Scientist: The target is a coiled coil domain-containing protein: MSDKKLYEQKIQAEFDTCKAQVDKFKAEASGASANAQIEMHKQIKQLEDKMKEGQAKLAELVAASEEKFDAMKKGVESIWQSTKSTLHHASKHFGK

The starting binder is a nanobody: EVQLVESGGGVVQPGGSLRLSCAASGFTVGDYPMAWYRQAAGIERELIASILRYDATGYVDSVKGRFTISRDNSENTMYLQMNSLRAEDTGLYYCARGKGYYNNVAYWGQGTLVTVSS

Colleague: All the structures and binding effects we discuss are computed predictions, not measurements.

Scientist: Numbering sequentially along each chain, the binder's Leu52, in CDR2, rests against target Leu58 and Ala59. Is binding preserved in the Leu52Ile mutant?

Colleague: No, predicted binding is reduced, and the mutant has no reliable placement on the target. Isoleucine is similarly hydrophobic but branches closer to the backbone, so shape probably matters here. Leu52 stays.

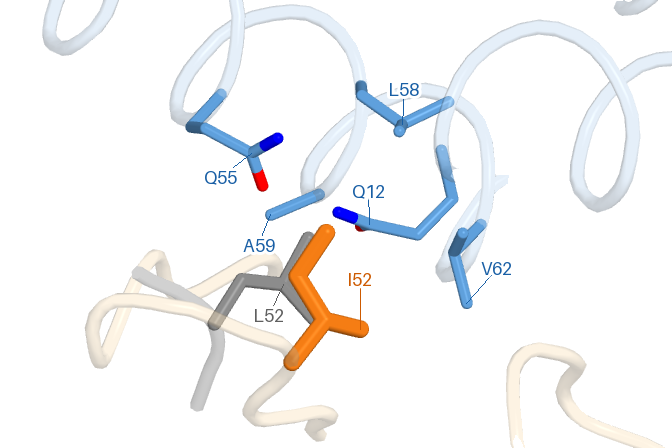
Leu52Ile, with the old side chain gray, the new one orange, and target residues including Leu58 and Ala59 blue. In every panel, a dashed line is a polar contact in that particular model; some don't hold up in repeat predictions, and the text doesn't count them.

Scientist: Next door, Arg53 forms a salt bridge with target Asp16 and lies against Gln55. Say whether Arg53Lys raises binding.

Colleague: It doesn't; it lowers predicted binding and leaves the pose uncertain. Positive charge alone seems insufficient, and lysine may miss the contact that arginine's longer, flat-ended side chain provides. The starting design remains the incumbent.

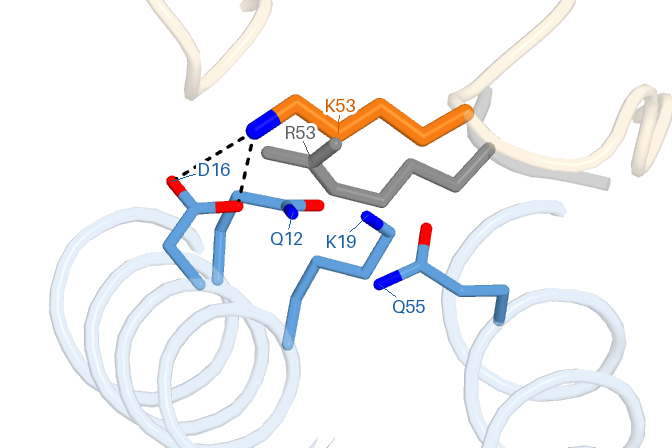
Arg53Lys beside target Gln12, Asp16, Lys19 and Gln55.

Scientist: In CDR3, Tyr102 contacts target Val62. After Tyr102Ser, does the binder bind more or less avidly?

Colleague: Far more avidly, the prediction suggests, and this becomes the incumbent. Ser102 only grazes target Gln9 and Gln12. Elsewhere, binder Arg53 gains contact with target Lys19 and a backbone hydrogen bond to Gln55, while binder Tyr101 leaves target Gln9. Since serine touches so little, I infer that removing the bulky ring lets the binder seat better.

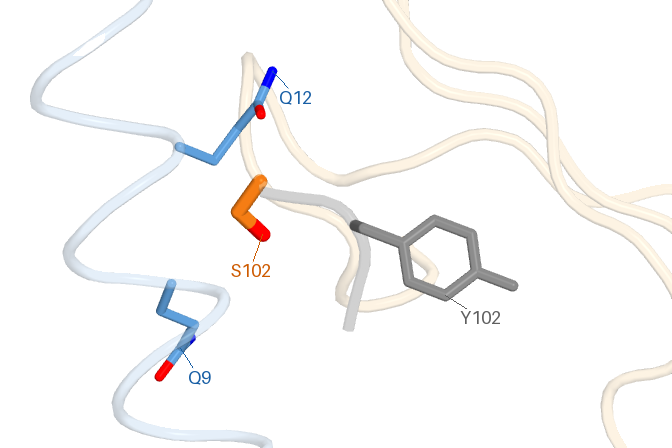
Tyr102Ser near target Gln9 and Gln12, with the old binder laid onto the new pose.

Scientist: Binder Asn103 brushes target Lys5, Glu8 and Val62. Does Asn103Pro undermine what the incumbent already does well?

Colleague: No, it keeps pace in predicted binding. Proline sits more closely against target Gln12 and Val62, but that brings no clear benefit, so the incumbent keeps Asn103.

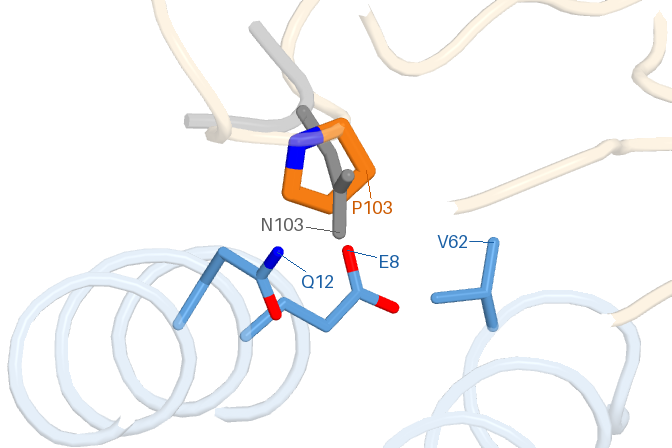
Asn103Pro with target Glu8, Gln12 and Val62.

Scientist: Ser50, in CDR2, lightly touches target Ala59 and Val62. Does Ser50Asp strengthen binding?

Colleague: No, predicted binding gets much weaker, and no dependable pose emerges. A carboxylate beside those nonpolar residues would probably lose water without gaining a partner for its charge. Ser50 stays.

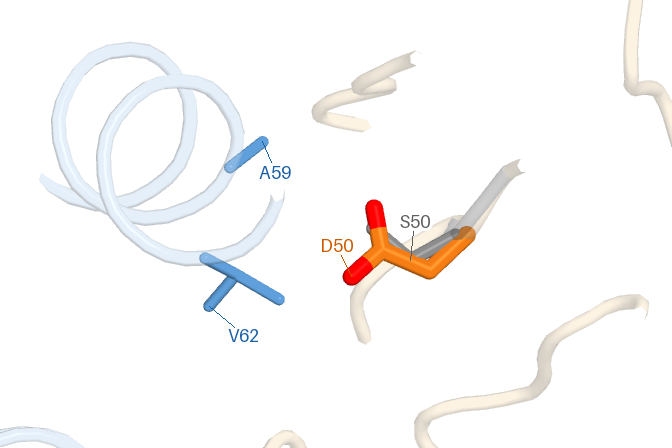
Ser50Asp near target Ala59 and Val62, with the mutant laid onto the earlier design's pose.

Scientist: Tyr54, also in CDR2, lies against target Met51, Lys52 and Gln55. Can you tell me whether Tyr54Glu damages the interface?

Colleague: Yes, binding is expected to suffer badly, and the binder can't be placed with confidence. Glutamate might look like a partner for target Lys52, but it probably can't replace a broad ring lying against methionine and the lysine's hydrocarbon stem. The swap is dropped.

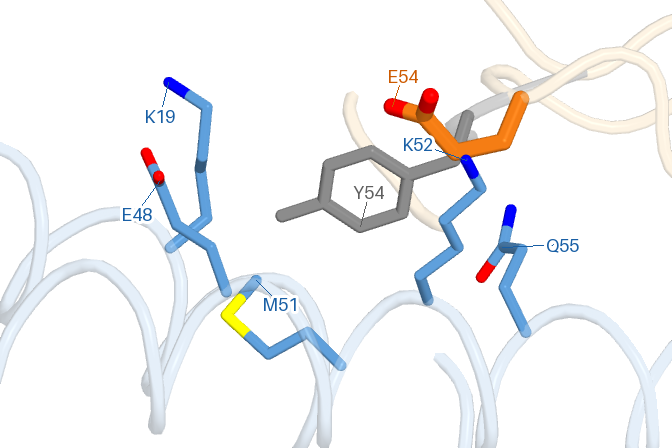
Tyr54Glu among target Lys19, Glu48, Met51, Lys52 and Gln55.

Scientist: Ala56, in the same loop, sits against target Gln55. Is binding preserved in the Ala56Val mutant?

Colleague: No, predicted binding is greatly reduced. There is no trustworthy pose to inspect, but valine's two extra methyl groups may crowd the target helix. Ala56 stays.

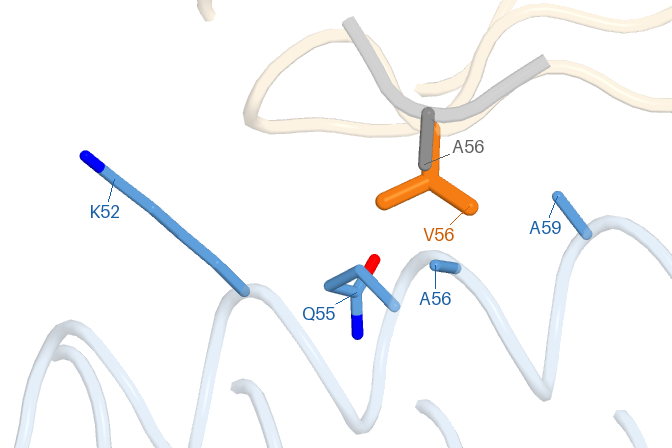
Ala56Val near target Lys52, Gln55, Ala56 and Ala59, with the mutant laid onto the earlier design's pose.

Scientist: Back at binder Tyr54, against target Met51, Lys52 and Gln55, say whether Tyr54Phe raises binding.

Colleague: It doesn't; it lowers predicted binding sharply. Phenylalanine meets the same target residues, so the contacts don't explain the loss. Only the hydroxyl is missing, which suggests it matters in these partly polar surroundings. The incumbent keeps tyrosine.

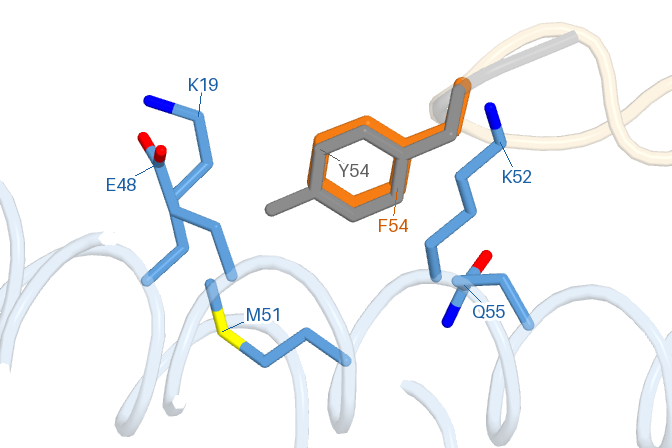
Tyr54Phe with target Lys19, Glu48, Met51, Lys52 and Gln55.

Scientist: Consider Arg53Leu + Tyr101His + Asn103Pro. Binder Arg53 pairs with target Asp16 and touches Gln55 and the like-charged Lys19. In CDR3, Tyr101 contacts target Asp16, and Asn103 skims Lys5, Glu8 and Val62. Does this mutant bind more or less avidly?

Colleague: More avidly, by prediction, and all three swaps enter the incumbent. Leu53 loses the salt bridge but retains the contact and backbone hydrogen bond with target Gln55. His101 meets target Asp16, Pro103 meets target Glu8 and Gln12, and binder Tyr54 trades target Gln55 for Lys19. Removing a positive charge beside Lys19 may help, but this mutant can't assign credit to any one swap.

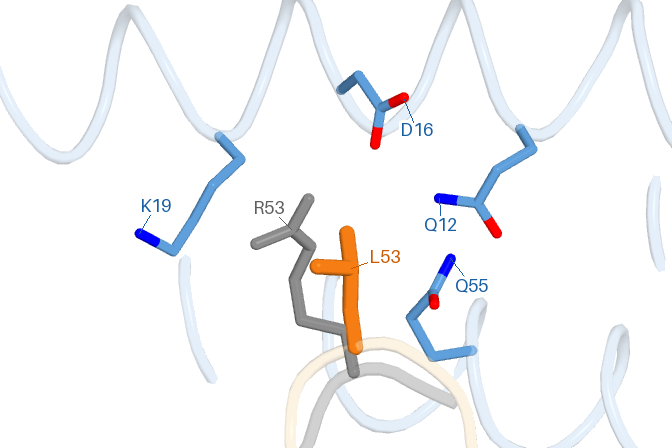
Arg53Leu beside target Gln12, Asp16, Lys19 and Gln55.

Scientist: Binder Tyr54 now touches target Lys19, Met51 and Lys52. Does Tyr54Gly undermine what the incumbent does well?

Colleague: Yes, it severely undermines predicted binding, and the pose becomes uncertain. Glycine removes the whole side chain, probably leaving that patch uncovered and loosening the loop. Tyr54 stays.

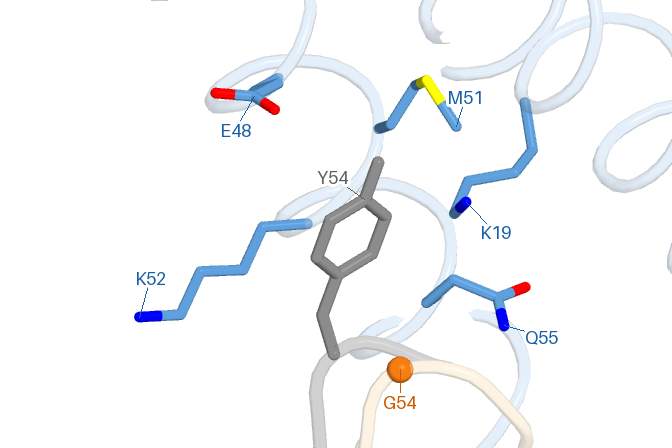
Tyr54Gly among target Lys19, Glu48, Met51, Lys52 and Gln55.

Scientist: Binder His101 leans on target Asp16. Does reverting it, with His101Tyr, strengthen binding?

Colleague: No, modelled binding stays about the same. Tyrosine only grazes target Glu8, Gln12 and Asp16. Binder Leu53 gains packing against target Lys19, as does binder Asn104 against target Gln9, while Pro103 loses its contact with target Glu8. These shifts may cancel out. Either ring seems acceptable, and His101 stays.

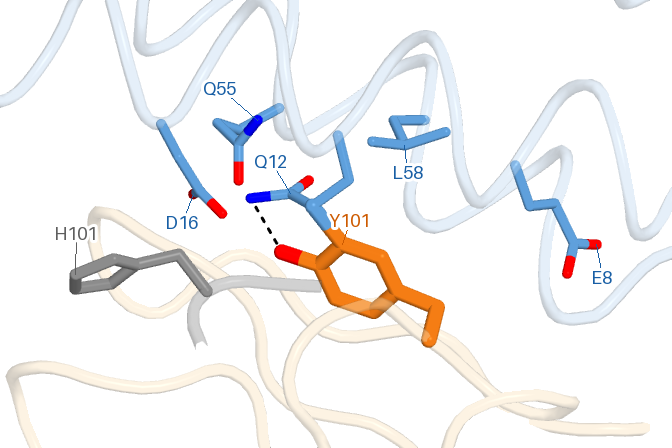
His101Tyr near target Glu8, Gln12 and Asp16, with the old binder laid onto the new pose.

Scientist: Take Tyr54Phe + Gly58Leu + Asn104Phe. In CDR2, Tyr54 contacts target Lys19, Met51 and Lys52, and Gly58 just reaches target Ala59 and Ala63. In CDR3, Asn104 hydrogen-bonds to target Gln9. Can you tell me whether the combination damages the interface?

Colleague: Yes, binding is predicted to suffer heavily, with no reliable pose. Tyr54Phe is costly alone in an earlier design and could be enough to explain this. Leucine might also crowd the helix, and Phe104 can't make asparagine's side-chain hydrogen bonds, but neither effect is isolated. None of these swaps is kept.

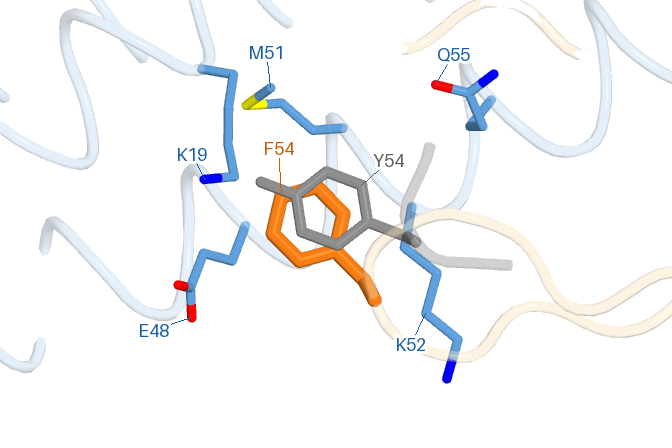
Tyr54Phe beside target Lys19, Glu48, Met51, Lys52 and Gln55.

Scientist: Binder Pro103 rests against target Glu8 and Gln12. Is binding preserved in the Pro103Asn mutant?

Colleague: Yes, predicted binding is essentially preserved, though asparagine only brushes target Glu8 and Val62. Pro103 stays. Reverting either binder position 101 or 103 changes little, which points toward Arg53Leu as the useful part of that earlier trio. The evidence is indirect, since that swap isn't tested alone.

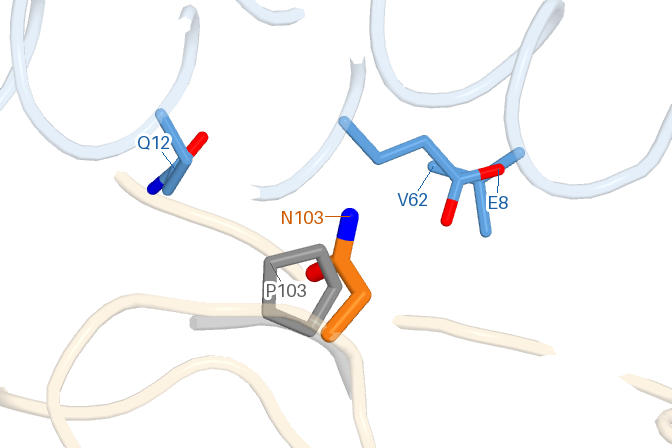
Pro103Asn with target Glu8, Gln12 and Val62.

Scientist: Binder Leu53 touches target Gln55 and makes a backbone hydrogen bond to it. Say whether Leu53Tyr raises binding.

Colleague: It does in the prediction, giving a new incumbent. Tyr53 keeps both interactions, lies against target Asp16 and Lys19, and hydrogen-bonds to Asp16. Tyrosine probably suits this spot because it engages the acid without putting a positive charge beside the lysine. The gain comes despite binder Asp61 losing a salt bridge to target Lys68, and binder His101 losing contact with Asp16.

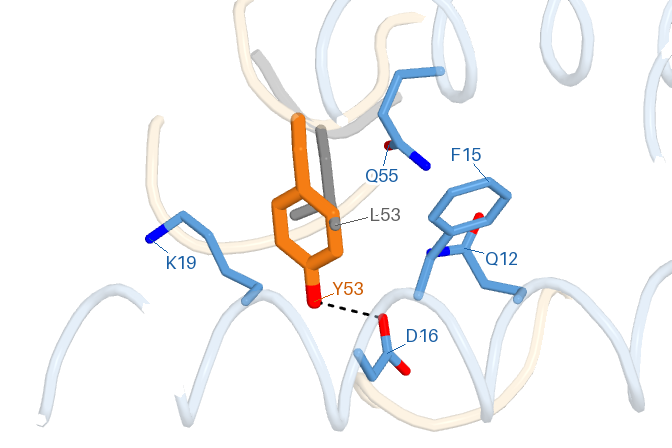
Leu53Tyr among target Gln12, Phe15, Asp16, Lys19 and Gln55.

Scientist: Binder Leu52 still sits against target Leu58 and Ala59. After Leu52Gln, does the binder bind more or less avidly?

Colleague: Less avidly, the prediction suggests. Glutamine keeps target Ala59 but loses Leu58, and a new hydrogen bond from binder Tyr54 to target Glu48 doesn't make up for it. A polar amide is probably a poor match for this hydrophobic patch. Leu52 stays.

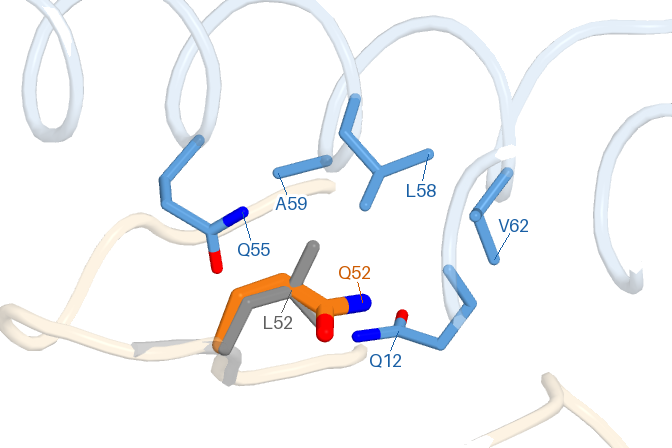
Leu52Gln with target Gln12, Gln55, Leu58, Ala59 and Val62.

Scientist: In the incumbent, Tyr54 nestles among target Lys19, Glu48, Met51 and Lys52. Does Tyr54Val undermine that interface?

Colleague: Yes, it greatly undermines computed binding, and no convincing pose remains. Valine offers hydrophobic surface but is probably too short to span those residues. The incumbent is unchanged.

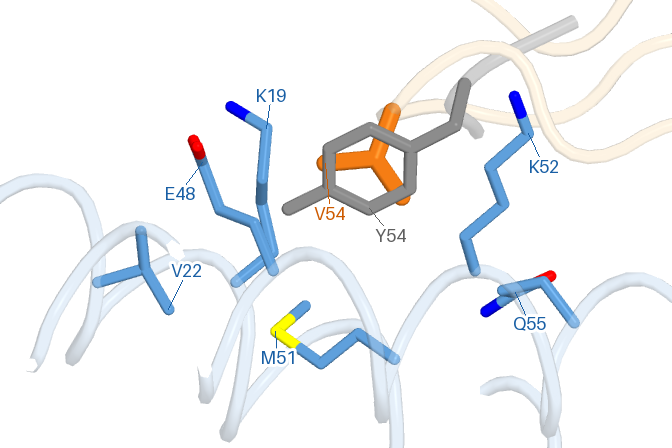
Tyr54Val near target Lys19, Val22, Glu48, Met51 and Lys52.

Scientist: With Tyr53 beside it, and starting from those same target contacts, does Tyr54Phe strengthen binding?

Colleague: No, predicted binding gets much weaker. Phe54 touches target Met51, Lys52 and Gln55 but no longer Lys19 or Glu48, while binder His101 regains target Asp16. The hydroxyl may help the side chain reach that charged pair. That can't be the whole explanation, because the swap is also costly in the earlier design that lacks those contacts. Tyr54 stays.

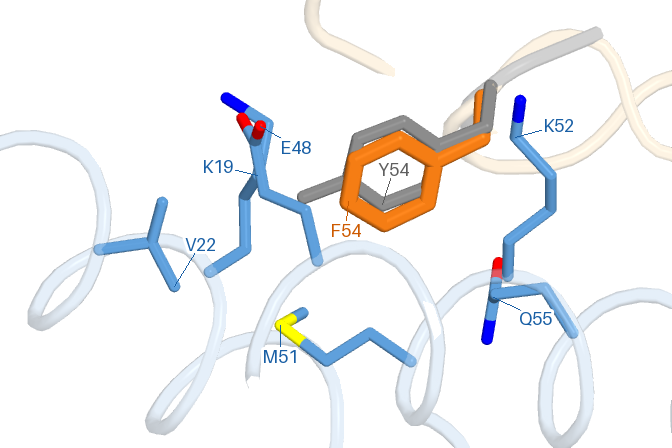
Tyr54Phe near target Lys19, Glu48, Met51, Lys52 and Gln55.

Scientist: Which design ranks best overall?

Colleague: The one carrying Arg53Tyr + Tyr101His + Tyr102Ser + Asn103Pro relative to the start. It is predicted to bind far better than the starting design, with a confidently modelled interface.

Its sequence is: EVQLVESGGGVVQPGGSLRLSCAASGFTVGDYPMAWYRQAAGIERELIASILYYDATGYVDSVKGRFTISRDNSENTMYLQMNSLRAEDTGLYYCARGKGHSPNVAYWGQGTLVTVSS

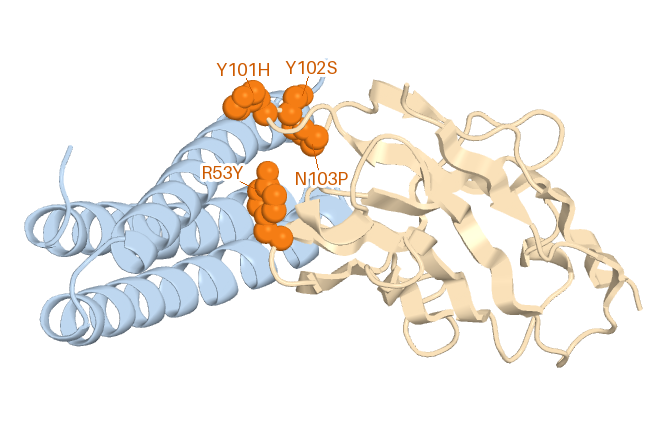
The whole final complex, with the target pale blue, the binder pale orange, and side chains that differ from the start as orange spheres.

Scientist: So what does this target want from a binder?

Colleague: The predictions favor an interface carried by CDR2 against the target's helices. At binder position 52 they favor leucine, covering target Leu58 and Ala59, over isoleucine or glutamine. At 53 they favor tyrosine, a neutral ring that hydrogen-bonds to target Asp16 and lies along Lys19 and Gln55. At 54 they strongly favor tyrosine, both ring and hydroxyl, among target Lys19, Glu48, Met51 and Lys52. At 56, a small alanine suits the approach to target Gln55. Framework Leu47 also contacts target Val62, though no swap tests it.

In CDR3, they favor a small serine over tyrosine at 102, while 101 and 103 tolerate the alternatives tried. They argue against an acid at binder position 50, lysine at 53, extra bulk at 56 and every replacement tried for Tyr54, even one as similar as phenylalanine.